# Shaping a nanobody against a bacterial cytoplasmic protein

Our target is a bacterial cytoplasmic protein: MAEEQTPQTELKIDRSNLYREETFTDLKVGMIKRMTPVKSDGTVDKTRKSVFVGQTSLMTPGGPLPLQAVIQAKDLQQAIKKFPEAMKVAMDRLAEEAKKYQEQEQSRVAKPESRIIVPGR

Our starting binder is a nanobody: QVQLVETGGGLVQAGGSLRLSCATSGFKYHLYRVGWYRQAPGKERELVASIIPEANENYADSVKGRFTISRDNAKNTISLEMNSLKPDDTAVYYCNIRHILDRGLTNWGQGTQVTVSS

Backbone model:
């Protein structure tokens, strides 16, 4: 069992890459997660930037579709102000991907003489 | 679902340079943190460099000023440029990509060997 110590090593929390996570929500529109870099004693590490992630859901016929974005913000107030823009960007990215997929399917259908059957993939 | 292939390792003399590359099968780069780790024989795996979206790059003290992490989203690659290499940099290097909200243990691949001779 040469790997018995490897799981213990993989369980060590990296003291130089520590964050305090906080979740803020209005219980309706969505949530903002703030990840504040900290030192091993829990005080703020000013050499690293905080990270803000916004999240909501878009209801579709297939069920809820998560919308997520990293929000470029220096504090929570700014993240809240930017949240609608960030979610709109996330929606636009999904729409752009859906449009590309639709165009690919239309192109493939227009070439029926090359019908390629790939059994058992 | 994200497939990772590390390349660019090899044998190099002290003072030399190498560029490691991690090709991916595609991912939403704006939601993922990316990093390079290394493990020398008999030592623990350590973080070498990382990029968190909308945050500063982070480097281990032992490589600051010598190594540069970068990401090319158009080519779906993550790179580690290593300059002024020292024998102490000899290790297997691993690429890692993780969603910014994901937590958990990592299933490491084979990595790419870097050997720095004096």
């Amino acid at each position: 069992m040469a790997e018995e110590q490897t799981p213990q090593t993989e369980l060590k929390i990296d003291r130089s890459n520590l964050y305090r996570e906080e979740t803020f929500t209005d219980l309706k529109v969505g949530m903002i997660k703030r990840m504040t870099p900290v030192k091993s004693d829990g005080t703020v590490d000013k050499t690293r930037k905080s990270v803000f992630v916004g999240q909501t859901s878009l209801m579709t016929p297939g069920g809820p579709l998560p919308l997520q974005a990293v929000i470029q913000a220096k504090d929570l107030q700014q993240a809240i102000k930017k949240f609608p823009e960030a979610m709109k960007v996330a929606m636009d990215r999904l729409a752009e991907e859906a449009k590309k997929y639709q165009e690919q399917e239309q192109s493939r259908v227009a070439k029926p003489e090359s019908r390629i059957i790939v059994p058992g993939r | 679902q994200v497939q990772l292939v590390e390349t660019g390792g090899g044998l190099v003399q002290a003072g030399g340079s190498l560029r490691l590359s991690c090709a991916t099968s595609g991912f939403k780069y704006h939601l993922y943190r990316v990093g390079w780790y290394r493990q020398a024989p008999g030592k623990e795996r350590e973080l070498v460099a990382s990029i968190i979206p909308e945050a500063n790059e982070n480097y281990a003290d032992s490589v600051k000023g010598r190594f540069t992490i970068s990401r090319d989203n158009a080519k779906n690659t993550i790179s580690l440029e290593m300059n002024s290499l020292k024998p102490d940099d000899t290790a297997v290097y691993y690429c890692n990509i993780r969603h910014i909200l994901d937590r958990g243990l990592t299933n490491w691949g084979q990595g790419t060997q870097v050997t720095v001779s004096s």

Numbering runs sequentially along each chain, with no antibody scheme. Every structure and outcome here is a computed prediction rather than a laboratory measurement.

Let's look at the site. The binder's CDR3 lies across target strands bearing Glu21, Lys33, Val53 and Gln68. CDR2 meets target Lys49, Val51 and Val70, CDR1 reaches Arg93 on a target helix, and the framework touches target residues 10 to 12. We compare each variant with the reference, the best design so far.

## 1. H30Q/E54L

The H30Q/E54L mutant should bind far less avidly than the reference. Binder His30, in CDR1, originally rests against target Arg93, and Glu54, in CDR2, against target Val70. Leucine might seem a natural neighbor for valine, but the variant has no reliable placement, and we cannot separate the replacements.

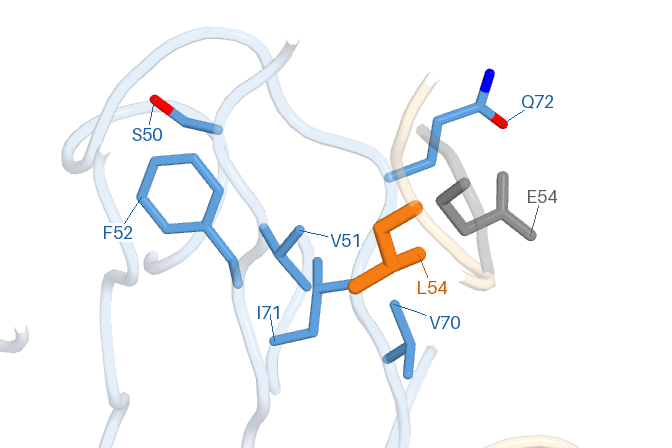
E54L is laid onto the earlier pose near target Val70 and Gln72, with the old side chain gray, the new one orange and target residues blue. These views use one predicted model apiece and draw its polar contacts as dashes; only those that persist from model to model count as bonds in the text.

## 2. I52G/E54Q

For I52G/E54Q, the prediction is a large loss of affinity. Glycine removes the CDR2 side chain that leans on target Val51, while glutamine neutralizes the one beside target Val70. Losing hydrophobic contact could matter, but the docking is too uncertain to tell.

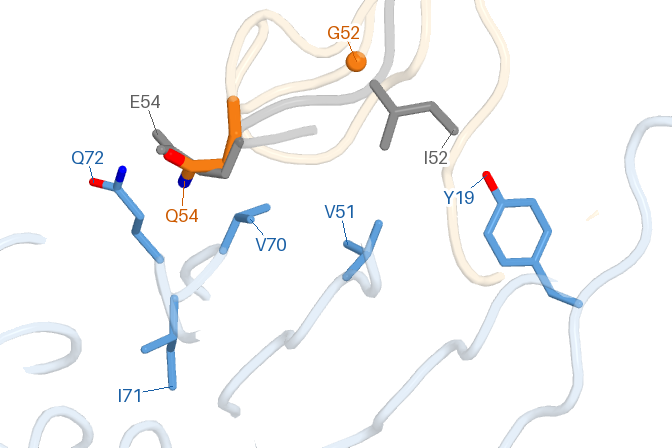
I52G and E54Q are laid onto the earlier pose near target Val51 and Val70.

## 3. N56H/L101M

Introduced into the binder, N56H/L101M leaves predicted affinity about the same. In CDR2, histidine meets target Lys49 as asparagine did. In CDR3, methionine takes over leucine's contacts with target Lys33 and Val53, plausibly because it is similarly large and nonpolar. The backbone of binder Glu54 adds a hydrogen bond to target Gln72, without evident benefit. We keep the reference.

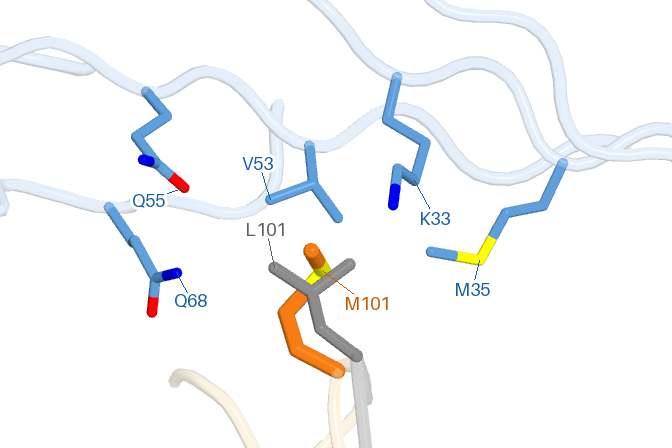
L101M is shown with target Lys33, Met35 and Val53.

## 4. H30F/N58R

The H30F/N58R variant's engagement with the target likely fades sharply. Phenylalanine replaces histidine with a wholly nonpolar ring beside target Arg93. Binder Asn58, in CDR2, has no lasting contact, and arginine there might be repelled by the target's basic loop at Arg48 and Lys49. Without a dependable pose, that remains conjecture.

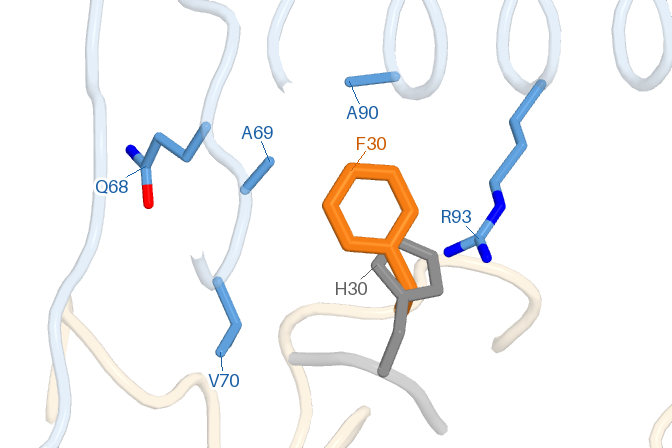
H30F is shown with target Val70, Ala90 and Arg93.

## 5. E54I/I100L

Swap in E54I/I100L and we expect a much weaker binder. Isoleucine puts a branched hydrocarbon beside target Val70, while leucine reshapes the CDR3 side chain touching target Val53. No convincing complex emerges to show which is responsible.

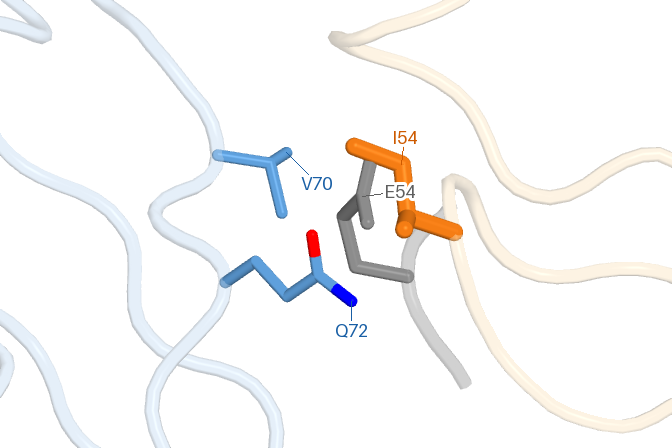
E54I is laid onto the earlier pose beside target Val70 and Gln72.

## 6. E54G/N56G

The E54G/N56G mutant should bind more avidly than the reference. Where binder Glu54 pressed on target Val70, glycine only brushes Ser50, Val70 and Gln72. Binder Gly56 gives up target Lys49, which binder Ala55 now meets, and binder Ile52 leaves target Val51.

So why the gain? Glycine allows backbone angles that other residues resist, which may let CDR2 settle more comfortably. We carry both replacements forward in the new reference.

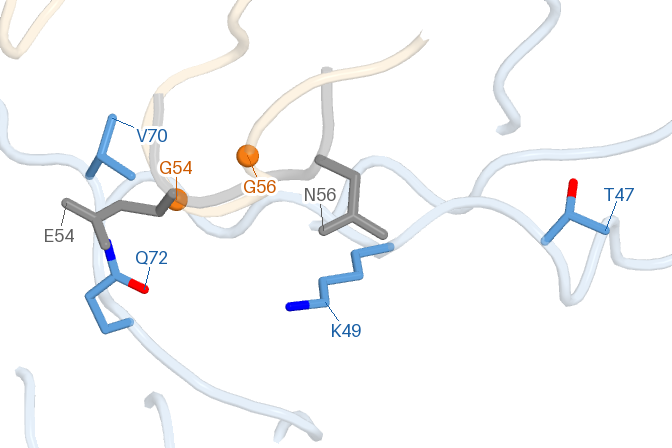
E54G and N56G are shown with target Lys49, Val70 and Gln72.

## 7. K28S/R103P

With K28S/R103P, predicted affinity falls. In the reference, binder Lys28 in CDR1 forms a salt bridge with target Glu97, and binder Arg103 in CDR3 forms one with target Glu21. Neither new residue holds a contact. The binder shifts, gaining a hydrogen bond from its Arg33 to target Asn17 but losing the link from its Arg45 to target Glu10. Lost charge pairing is a plausible cause.

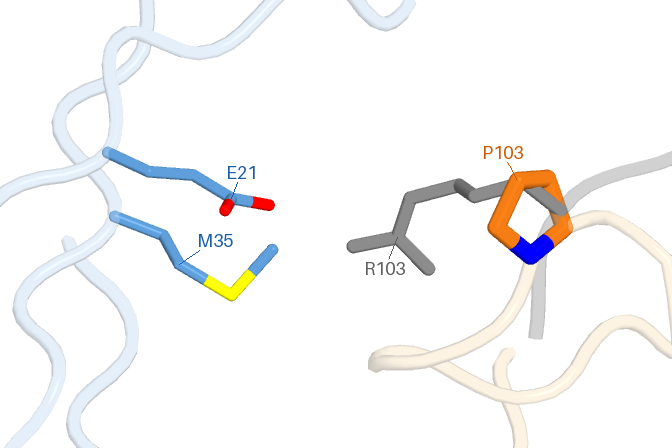
R103P is shown with target Glu21 and Met35.

## 8. N58D/R103P

Together, N58D/R103P severely compromise the computed affinity. Binder Asn58 only grazes target Arg48, whereas aspartate nestles against Arg48 and Lys49 and hydrogen-bonds to the Lys49 backbone. That looks attractive, but proline again forfeits the bridge to target Glu21. The pose also moves, trading contacts around target Arg93, Glu10 and Lys12 for others at Asp14, Arg15 and Val51. A good local fit need not improve the whole interface.

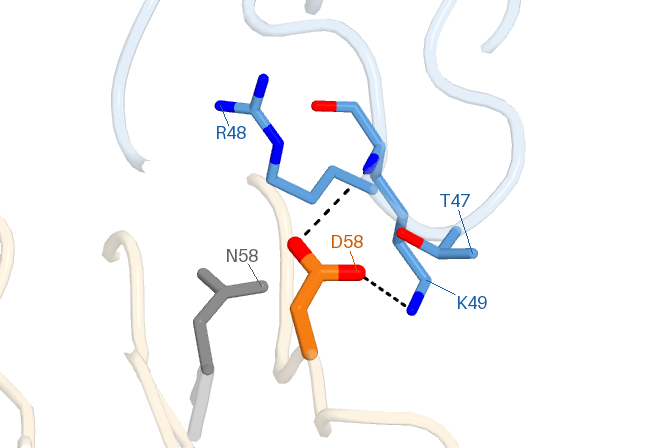
N58D is shown with target Thr47, Arg48 and Lys49.

## 9. G54F/R103N

The G54F/R103N variant's hold on the target likely weakens. Phenylalanine lies against target Val70 and Gln72, which glycine only skimmed, while asparagine scarcely reaches target Glu21. The extra packing apparently cannot make up for the lost salt bridge, the lost glycine flexibility, or both.

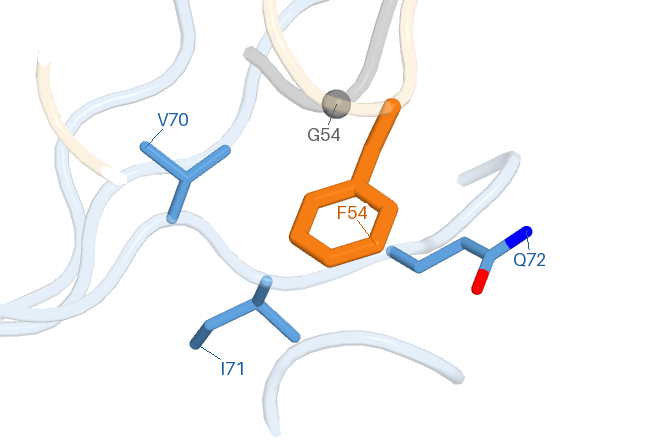
G54F is shown with target Val70, Ile71 and Gln72.

## 10. A55L/I100L

Put in A55L/I100L and the binder is predicted to end up far weaker. Binder Ala55 sits against target Lys49, and binder Ile100 lightly touches target Met35, Val51 and Val53. The variant finds no trustworthy pose. Both variants containing Leu100 fare this way, which casts suspicion on it, though it never appears alone.

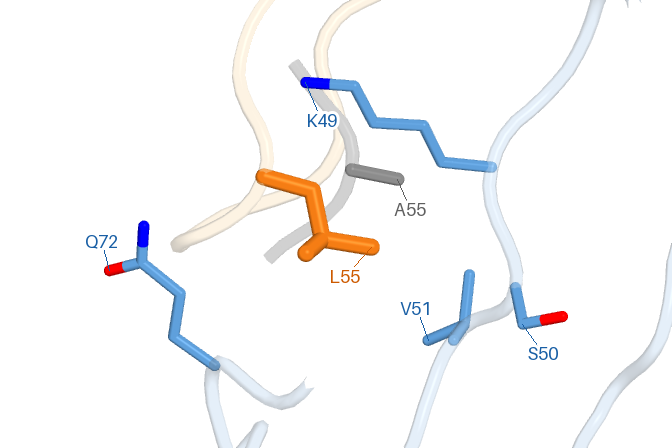
A55L is shown with target Lys49, Ser50 and Val51.

## 11. L101V/R103Y

The L101V/R103Y mutant should bind less tightly than the reference. Valine keeps leucine's contact with target Val53. Tyrosine touches target Glu21 and hydrogen-bonds to it, but cannot supply arginine's positive charge. The binder also shifts, losing its hydrogen bond to target Arg93 and its bridge to Glu10. We can infer that Glu21 may prefer a charged partner, although the shorter valine could contribute.

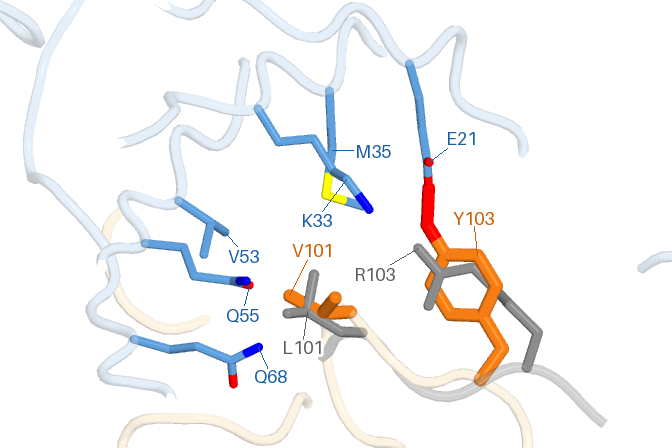
L101V and R103Y are shown with target Glu21, Lys33 and Val53.

## 12. H99S/L105Y

For H99S/L105Y, we see a steep drop in predicted affinity. Both positions are in CDR3, where His99 hydrogen-bonds to target Gln68 and Leu105 rests on target Leu11. Serine may be too short and tyrosine too bulky, but the modelled placement is too doubtful to confirm either idea.

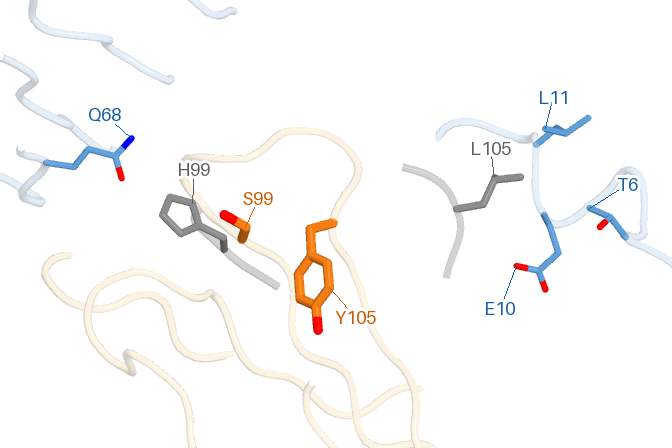
H99S and L105Y are laid onto the earlier pose near target Glu10, Leu11 and Gln68.

## 13. L101V/L105W

Introducing L101V/L105W greatly reduces the expected affinity. The original leucines contact target Val53 and Leu11, respectively, and the variant has no settled position on the target. Since Val101 still docks in variant 11, we might suspect the large ring at binder position 105, as in variant 12.

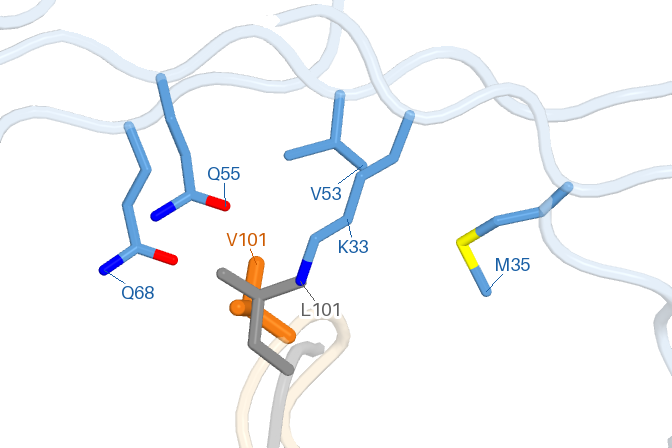
L101V is shown with target Lys33, Val53 and Gln68.

## 14. R33Q/N58D

The R33Q/N58D variant's engagement likely intensifies. Binder Arg33, in CDR1, has no stable partner, while glutamine hydrogen-bonds to target Asn17. Binder Asp58 goes beyond asparagine's light touch on target Arg48: it lies against Arg48 and Lys49, hydrogen-bonds to the Lys49 backbone and forms a salt bridge with that lysine.

The pose shifts, and framework Tyr37 gains hydrogen bonds to target Asp14 and Asn17. The binder meanwhile loses contacts from its Arg45, Pro53 and Ala55. An acid suits this basic target loop, yet the same aspartate accompanies a large predicted loss in variant 8, so context seems to matter. This pair goes forward in the new reference.

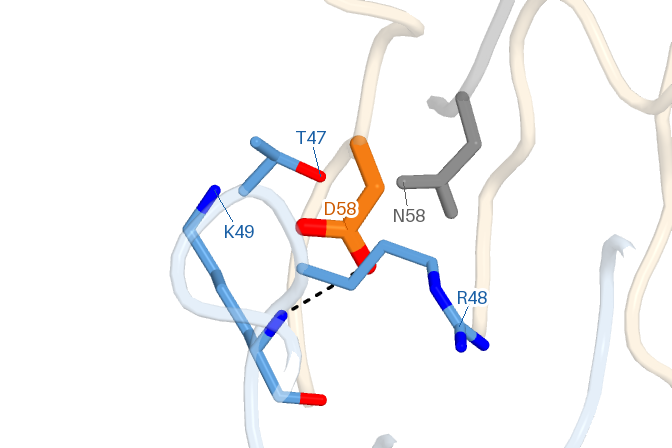
N58D is shown beside target Arg48 and Lys49.

## 15. K28N/D102K

Swap in K28N/D102K and the binder should perform much like the reference. Asparagine drops the salt bridge to target Glu97, and CDR3 position 102 makes no sustained contact with either charge. That bridge therefore looks dispensable, unless the new lysine compensates in a way the contacts don't reveal. The reference stays.

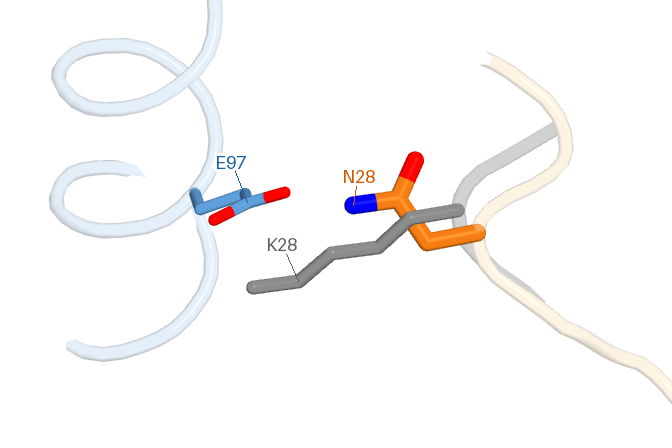
K28N is shown with target Glu97.

## 16. K28S/R103P

On this newer reference, the K28S/R103P mutant should again bind less avidly. Serine barely reaches target Glu97, and proline abandons target Glu21. Binder Arg103 sits close to the like charge of target Lys33, but removing that possible repulsion brings no net benefit. Given variant 15, position 103 is the likelier cause, through lost charge or proline's constraint on the loop.

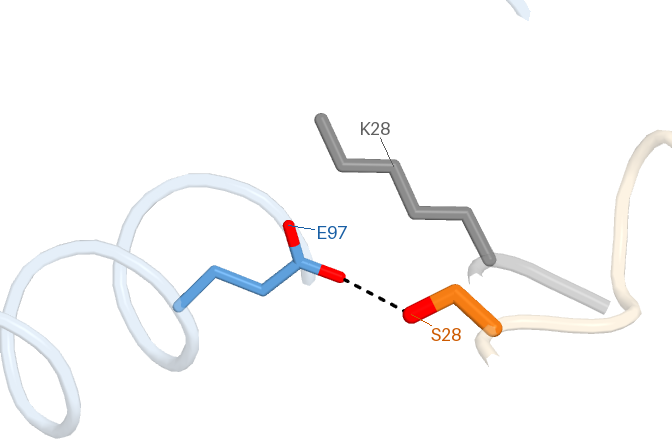
K28S is shown with target Glu97.

## 17. K28S/D58N

With K28S/D58N, the predicted loss of affinity is large. Serine again gives up the bridge to target Glu97. Asparagine still touches target Arg48 but loses all of aspartate's interactions with Lys49. The pose moves, and framework Tyr37 and Leu47 lose links to the target loop at Ser16 and Asn17. Variant 16 shares Ser28 and suffers less, suggesting that Asp58 helps anchor this arrangement.

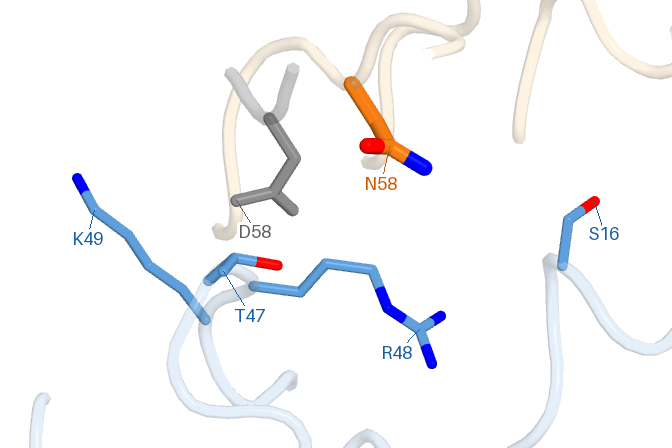
D58N is shown with target Ser16, Arg48 and Lys49.

## What this target wants

The best design overall is variant 14, carrying R33Q/E54G/N56G/N58D: QVQLVETGGGLVQAGGSLRLSCATSGFKYHLYQVGWYRQAPGKERELVASIIPGAGEDYADSVKGRFTISRDNAKNTISLEMNSLKPDDTAVYYCNIRHILDRGLTNWGQGTQVTVSS

It is predicted to bind far better than the starting nanobody, though confidence in its interface is only moderate.

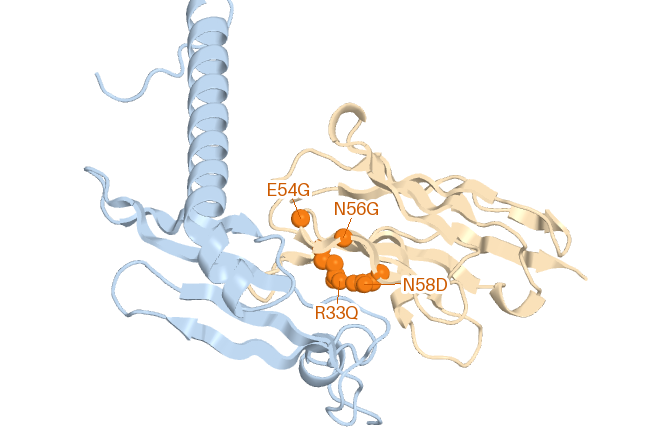
The final complex has the target in pale blue, the binder in pale orange and the side chains that differ from the start as orange spheres.

The predictions favor well-placed charges: aspartate at binder position 58 against target Arg48 and Lys49, together with glutamine at 33 facing target Asn17, and arginine at 103 against target Glu21. Every variant that replaces that arginine fares worse, whereas the bridge from binder Lys28 looks optional.

They also favor the glycine pair at binder positions 54 and 56, and leucine or methionine at 101 over target Val53. Around these, binder His30 meets target Arg93, and binder Ile52 and Ala55 cover target Val51. Binder Tyr37, Glu44, Leu47 and Arg98 hold the target loop from Lys12 to Asn17.

They discourage bulk at binder positions 54 and 55, aromatic rings at 105, leucine at 100, arginine at 58, and replacing His30 or His99. Because every replacement comes paired with another, these cautions are firmest for the combinations we have seen.